A patch of exposed hydrophobic side chains bordered by charged ones poses a double problem: a binder must cover the nonpolar surface without stranding the nearby charges away from water or a partner. The site considered here, on a sensor histidine kinase from an uncultured Acetatifactor sp., presented such a mixture across its strands and loops.

Target sequence: MRRQNEQVMLLRHDMMKHFQVLRQTTADERTAAYLDGLLGENEKIRPVVQSGNEMLDIILNGKLSAATDAGIQVELIHAQAPDRLPLADAELCSLIMNILDNALEAAAAPGVERRYVRLDMHIRNRFFVFTCENAATLEWIGREAAPGRGLGMKAIRQVAERYGNLYKTEYGDDYYKATVLLPLCQPLK

Starting minibinder, 67 residues: GREEMIARSERIVAAFDALMTQEQFFDLVRDLINADDNAPEETQERNERLMDLAMKKPNAKIYLAHQ

Backbone model:
């Protein structure tokens, strides 16, 4: 079942790349409208995460499915994760779920023109780098920056105290971005 | 020697922890993560030593204290 769904999504994705090229080059309004319809339908297809970390895959695939059902476009840049981190599974779940729940809430908020979530996960120089960017309104960003709000400060503090993980949030006029740097091994003392 | 360089680097990191904001420290670590694989050998060795020092635990506590 899962492998068959992955094959269908890959085939459709490849076909939509060709339609994107045609859309960019066509001057015919009727053809453009037809292709825009097909391309809009493709935005409902979610990527399937196979990162190398089973717990992350479960969390991400569940949340990305919910995002797609809510009309949020999901983009996955890189999907590489270590099969193990020095975090307990509960801490990893809490950290990632907090980031994703905030991203989905922001992208689904009223007033967002293009609803998207963009994920990037990769391993480099002894760190797992997890980045989540999402559409957001100025109103949502203002509430997120309010004292006592944010990425679940208590959960992040508990992880930061144990493993020295690093996080940063950034925003512009219409987006919010969270980055987490998790060391692959316990820091030496 | 090597031991002397390590001790000096540790004092430098401790001084940076006392002076750096959370955002500055995050940016340092991200720069080290993304360091150029084709940089001169001396630069690669310096970055490796800085990464080793940055991975020590005090950063998380300093990080929260400066928020």
């Amino acid at each position: 079942m899962r492998r068959q769904n992955e094959q269908v999504m890959l085939l459709r994705h490849d076909m939509m790349k060709h339609f994107q090229v045609l859309r960019q080059t066509t001057a015919d309004e009727r053809t453009a409208a037809y292709l825009d319809g097909l391309l809009g339908e493709n935005e409902k297809i979610r990527p399937v995460v196979q990162s190398g970390n089973e717990m992350l895959d479960i969390i991400l695939n569940g949340k990305l499915s919910a995002a797609t059902d809510a009309g949020i476009q999901v983009e996955l840049i890189h999907a590489q994760a270590p099969d193990r981190l020095p975090l307990a599974d509960a801490e990893l779940c809490s950290l990632i779920m907090n980031i994703l729940d905030n991203a989905l809430e922001a992208a689904a908020a009223p007033g967002v023109e293009r609803r998207y979530v963009r994920l990037d996960m990769h391993i480099r120089n002894r760190f797992f780098v997890f980045t989540c960017e999402n559409a957001a309104t100025l109103e949502w960003i203002g509430r997120e920056a309010a004292p006592g709000r944010g990425l679940g400060m208590k959960a992040i503090r508990q992880v930061a105290e144990r493993y020295g993980n690093l996080y940063k949030t950034e925003y512009g006029d219409d987006y919010y971005k969270a980055t987490v740097l998790l060391p692959l091994c316990q820091p030496l003392k | 020697g090597r031991e002397e360089m390590i001790a000096r680097s540790e004092r430098i990191v401790a001084a940076f922890d006392a002076l750096m904001t959370q955002e500055q420290f995050f940016d340092l670590v991200r720069d080290l993560i993304n360091a150029d694989d084709n940089a001169p050998e001396e630069t690669q060795e310096r970055n490796e030593r800085l990464m080793d020092l940055a991975m020590k635990k005090p950063n998380a506590k300093i990080y929260l204290a400066h928020q």

All structures and effects described are computed predictions, and none was tested by experiment.

In the starting model, Phe25, Phe26, Val29 and Ile33 of binder helix 2 covered a surface that included target Phe127, Leu166 and Leu181, while Met51 and Met55 of helix 3 also met Phe127. Salt bridges joined binder Glu23 and Asp27 to target Lys168, binder Asp37 to target Arg124, and binder Asp52 to target Arg126. Each round mutated the best design so far, termed the parent.

In round 1, the binder with Lys61Leu was predicted to bind about as avidly as the parent. Neither side chain made a lasting target contact from this helix 3 position, and the mutation was not kept.

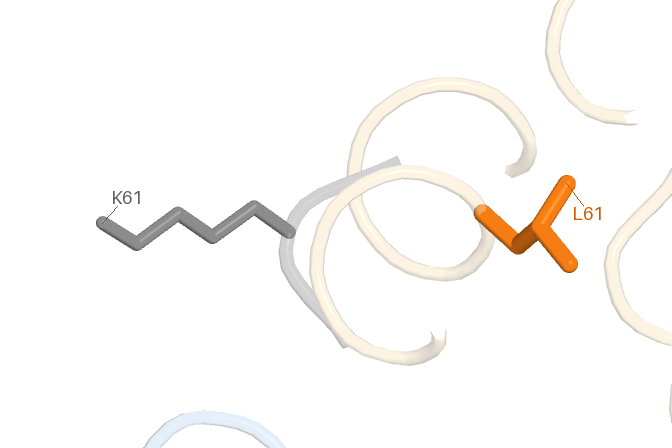
Lys61Leu, with the old side chain in gray and the new in orange; target residues, blue in other close-ups, are too distant to be drawn. Dashes in these pictures mark polar contacts in a single prediction; the text goes by what most predictions agree on, which may be fewer bonds.

In round 2, Tyr63His left computed affinity essentially unaltered and was not retained. The helix 3 tyrosine had only grazed target Leu166, and histidine found no steady partner. A new contact between binder Lys56 and target Leu188 brought no evident benefit.

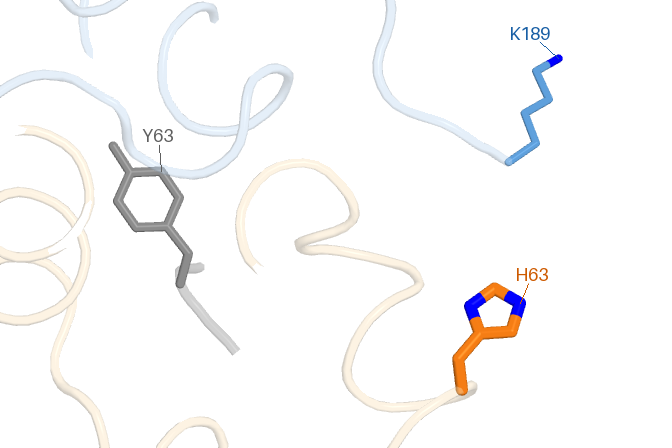
Tyr63His, with target Lys189.

Predicted binding was impaired by Met55Gly/Lys57Arg in round 3, and the parent stood. Met55 had rested against target Phe127, whereas Lys57, also in helix 3, had no stable contact. The variant could not be placed reliably on the target. Glycine may have both removed packing and loosened the helix, although the two mutations were not separated.

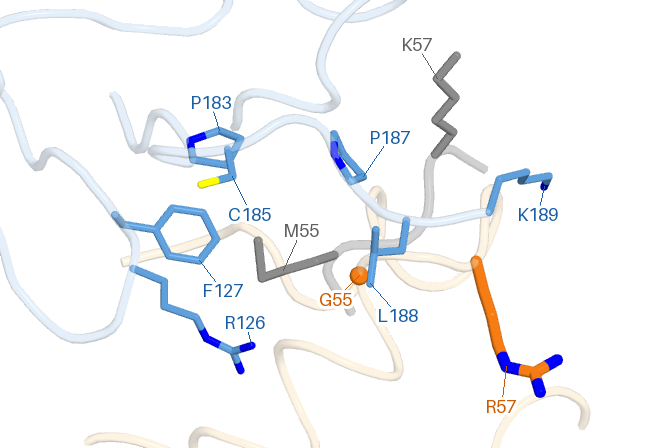
Met55Gly/Lys57Arg overlaid on the parent's pose, with target residues including Arg126, Phe127 and Pro187.

Round 4 introduced Leu32Thr/Ile33Met, which was unfavorable for modelled binding and was discarded. In helix 2, Leu32 had only brushed target Asn125, but Ile33 had nestled among target Arg124, Phe127, Val129 and Leu181, its backbone hydrogen-bonded to Arg124 and Asn125. No dependable complex emerged. Flexible methionine may have fitted less well, or threonine may have weakened the helix.

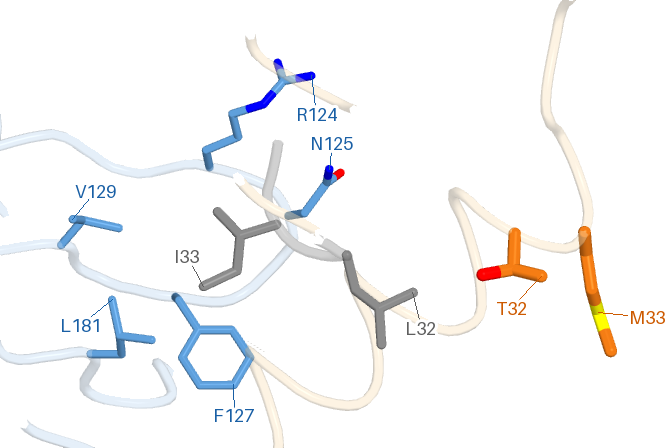
Leu32Thr/Ile33Met overlaid on the parent's pose, with target Arg124, Asn125, Phe127, Val129 and Leu181.

With Glu48Leu/Gln67Lys in round 5, predicted target engagement was reduced, and the pair was dropped. Glu48 in helix 3 had scarcely reached target Arg126, and the terminal Gln67 had no regular partner. These sparse contacts did not explain why the binding mode became uncertain.

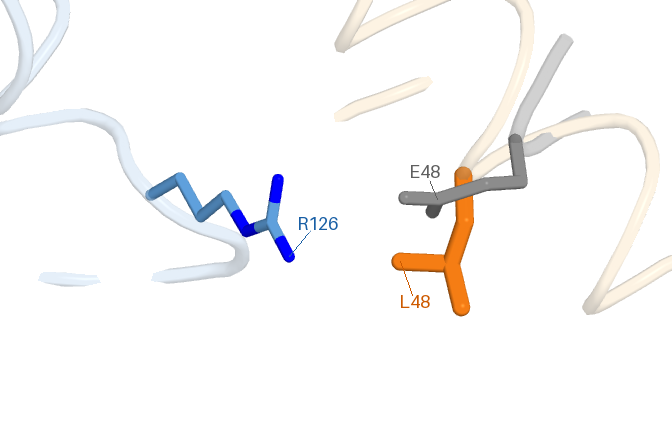
Glu48Leu, with target Arg126.

The round 6 binder, carrying Ile33Asp/Met55Tyr, was expected to bind less avidly than the parent and was set aside. Both original residues had contacted target Phe127, and the variant had no well-defined placement. A carboxylate in a nonpolar niche and a bulky ring in place of methionine were each plausible causes.

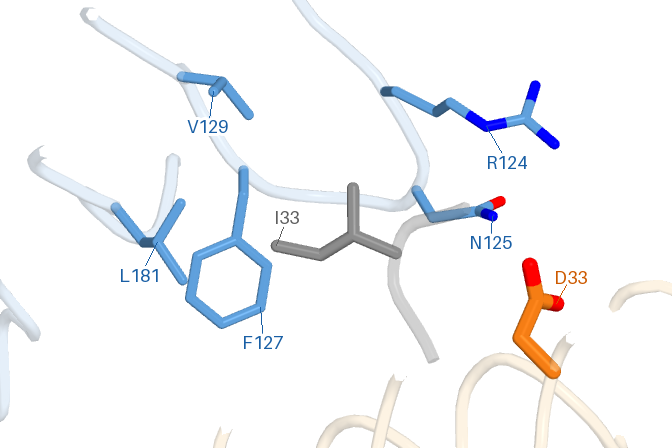
Ile33Asp overlaid on the parent's pose, with target Arg124, Asn125, Phe127, Val129 and Leu181.

In silico, Glu48Lys in round 7 made little difference to affinity, so the parent remained. The marginal contact with target Arg126 disappeared, and binder Lys56 again met target Leu188. Tolerance of a charge reversal suggested that Glu48 contributed little in this parent.

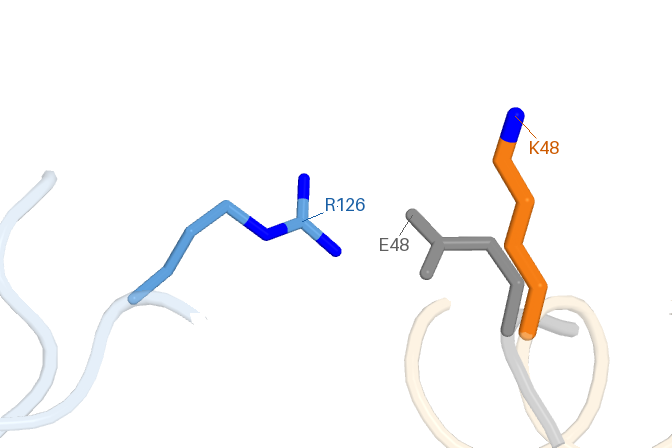
Glu48Lys, with target Arg126.

Under Asp27Ala/Ile33Met in round 8, modelled binding was impaired, and neither mutation was kept. Alanine could not preserve the salt bridge from helix 2 to target Lys168, and no trustworthy arrangement was found. This second setback involving Ile33Met cast suspicion on methionine, but did not isolate it.

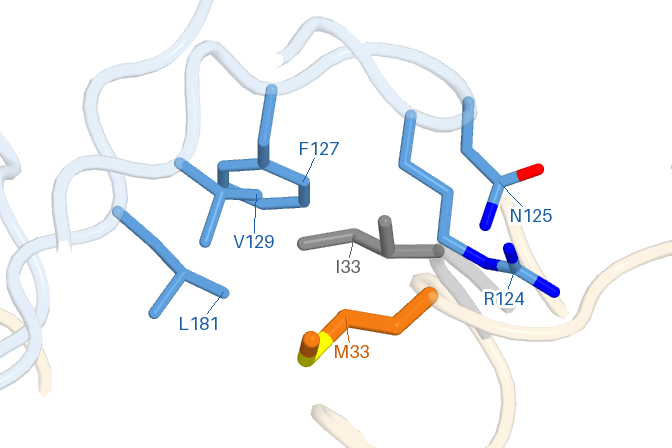
Ile33Met, with target Arg124, Asn125, Phe127, Val129 and Leu181.

Round 9 tested Ile33Leu/Leu64Val, whose predicted effect was unfavorable, leaving the parent in place. Leucine moved the branch point of the side chain facing target Phe127 and Val129, while valine shortened a helix 3 residue that had leaned on target Arg157. The complex became uncertain although both positions stayed hydrophobic, suggesting that shape mattered at one or both.

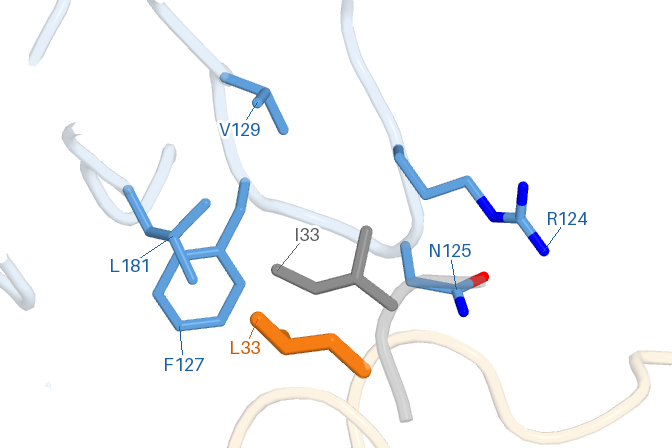
Ile33Leu, with target Arg124, Asn125, Phe127, Val129 and Leu181.

In round 10, Asp52Trp reduced computed engagement and was rejected. A large neutral indole replaced the helix 3 carboxylate that had paired with target Arg126, and no reliable pose resulted. Loss of the salt bridge, added bulk or both could have been responsible.

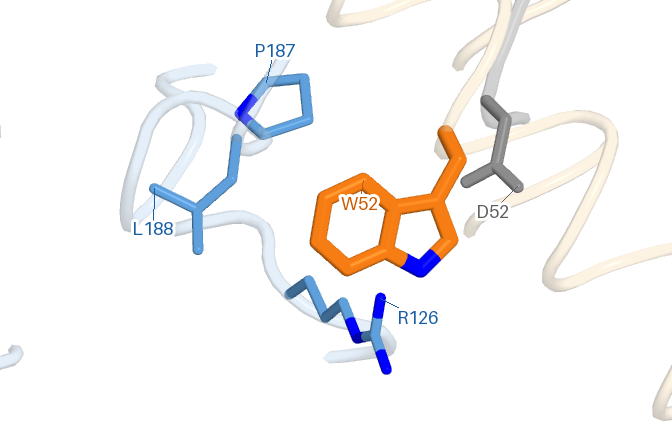
Asp52Trp, with target Arg126, Pro187 and Leu188.

The binder with Phe26Glu, in round 11, was predicted to bind less avidly than the parent and was not pursued. The phenyl ring had spanned target Leu166, Tyr167, Lys168, Thr179 and Leu181, whereas the variant lacked a credible placement. Burying a carboxylate there probably cost more than any attraction to Lys168 could repay.

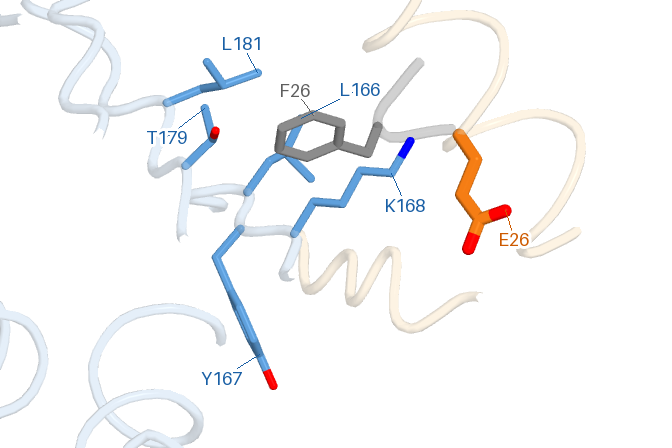
Phe26Glu overlaid on the parent's pose, with target Leu166, Tyr167, Lys168, Thr179 and Leu181.

In round 12, Ile33Glu lowered affinity in silico, and isoleucine stayed. New contacts could not be assigned with confidence. Despite the nearby target Arg124, the niche lined by Phe127, Val129 and Leu181 appeared to prefer hydrocarbon to charge, consistent with round 6.

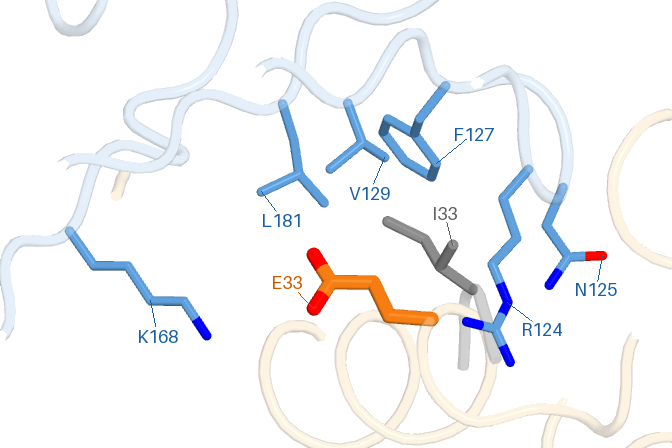
Ile33Glu, with target residues including Arg124, Phe127, Val129 and Leu181.

Under Ala18Gly/Arg30Leu in round 13, predicted binding improved, and this variant became the parent. Arg30 in helix 2 had formed a salt bridge with target Glu170 but lay close to the like charge of target Lys168. Leucine instead packed against target Leu181. Binder Gln22 gained packing and a hydrogen bond to the backbone at target Asn165, and binder Lys56 reached target Leu188. Relief of repulsion and a wider hydrophobic face offered a likely explanation, although a contribution from position 18, in helix 1 and without steady target contact, could not be excluded.

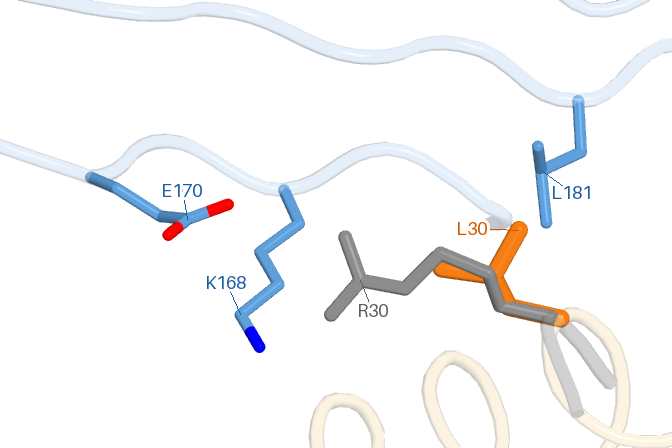
Arg30Leu, with target Lys168, Glu170 and Leu181.

Round 14 brought Leu30Ile/Glu48Asp, which was unfavorable for computed binding relative to the new parent and was dropped. Residue 30 still met target Leu181, and residue 48 still skimmed target Arg126. Binder Lys56 lost target Leu188, but gaining that contact had not helped in rounds 2 and 7, so the contacts gave no clear explanation.

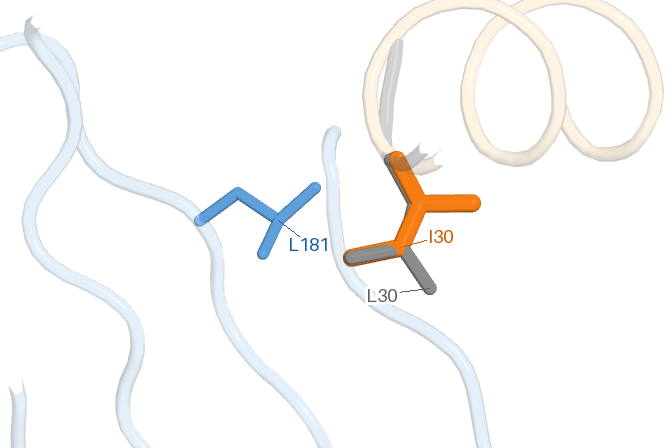
Leu30Ile, with target Leu181.

With Phe25Ser/Val29Trp in round 15, predicted engagement fell sharply, and the parent was retained. Both helix 2 residues had covered target Leu166, with Val29 also touching Phe127 and Leu181. The variant adopted no convincing pose. Serine may have left a gap, and tryptophan may have overfilled a space suited to valine.

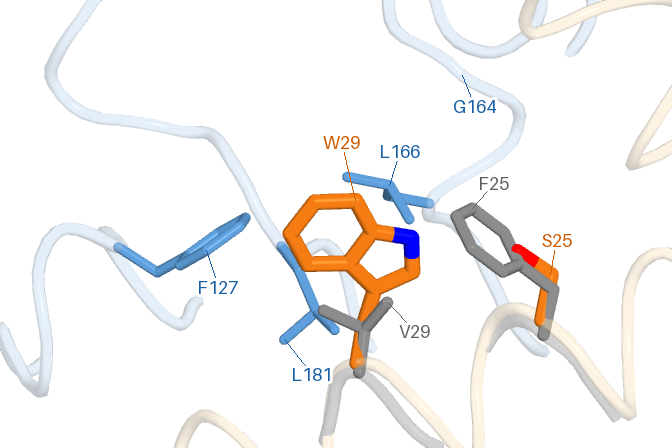
Phe25Ser/Val29Trp, with target Phe127, Gly164, Leu166 and Leu181.

In round 16, the binder with Phe26Val was expected to bind far less avidly than the parent and was discarded. Its position on the target was unresolved. Valine, though nonpolar, was presumably too short to replace a ring that reached from target Leu166 to Thr179.

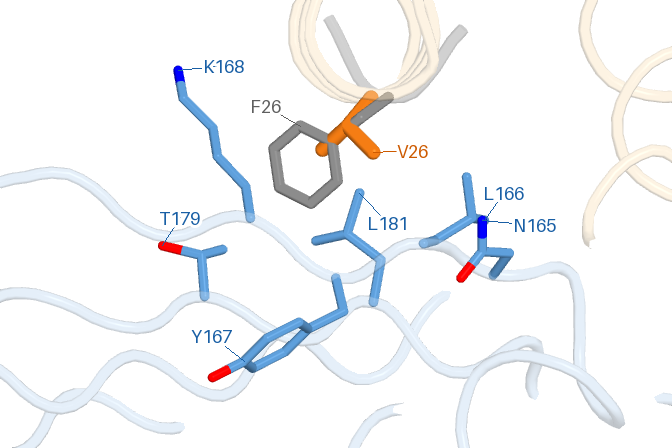
Phe26Val, with target residues including Leu166, Tyr167, Lys168, Thr179 and Leu181.

Phe26Met/Asn34Gln, in round 17, greatly lowered modelled affinity and was not kept. No secure complex was obtained. Because Asn34 in helix 2 had made only glancing contact with target Arg124, loss of the broad, flat Phe26 ring was the likelier cause, though it was not isolated here.

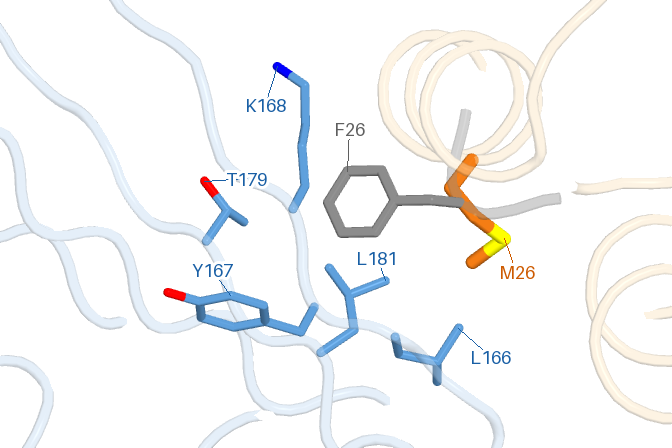
Phe26Met, with target Leu166, Tyr167, Lys168, Thr179 and Leu181.

Under Pro58Val in round 18, predicted binding was greatly improved, and the mutation was adopted. Pro58 in helix 3 had lain against target Pro187 and shared a main-chain hydrogen bond with target Gly164. Valine met target Pro183 instead, and the binder shifted. Binder Lys61 and Ile62 now contacted target Gly164 and Tyr163, respectively, and binder Ala65 formed a backbone hydrogen bond with target Arg162. In exchange, binder Gln22 lost its packing on target Asn165 and its hydrogen bond to the Tyr167 backbone, and binder Met55 lost contact with target Arg126. Proline constrains the backbone and lacks an amide hydrogen, so replacing it may have let helix 3 settle more fully against the target.

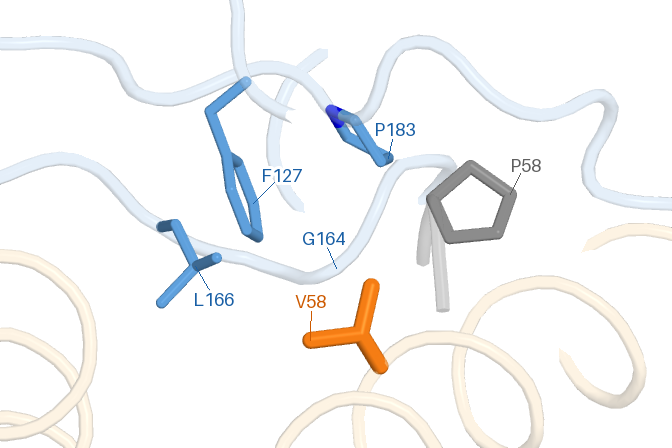
Pro58Val, with the old binder overlaid on the new pose and target Phe127, Gly164, Leu166 and Pro183 drawn.

The best design overall carried Ala18Gly/Arg30Leu/Pro58Val. It was predicted to bind far better than the starting design, and its interface was modelled with confidence.

Final sequence: GREEMIARSERIVAAFDGLMTQEQFFDLVLDLINADDNAPEETQERNERLMDLAMKKVNAKIYLAHQ

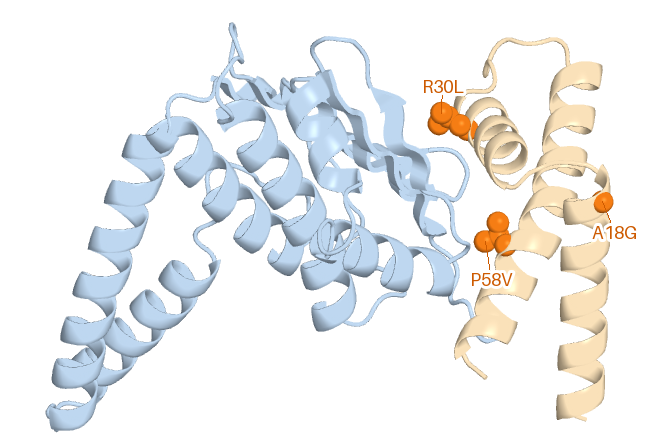
The final complex, with the target in pale blue, the binder in pale orange and the side chains that differ from the start as orange spheres.

The predictions favored a hydrophobic face on binder helix 2 laid across target Phe127, Leu166 and Leu181, with an aromatic ring at position 26 and isoleucine at 33. Phe25, a compact Val29, Leu30 and the helix 3 residue Met55 completed this core, although the evidence for them came from paired mutations. At the rim, the preferred design set binder Glu23 and Asp27 against target Lys168, Asp37 against target Arg124, and Glu48 and Asp52 against target Arg126, with the clearest support for Asp52. Valine was favored over proline at binder position 58, with the end of helix 3 reaching target Arg162 and Tyr163. The models disfavored acidic residues at 26 or 33, smaller aliphatic replacements for Phe26, tryptophan in place of Asp52, and combinations that shrank, enlarged or reshaped the core side chains.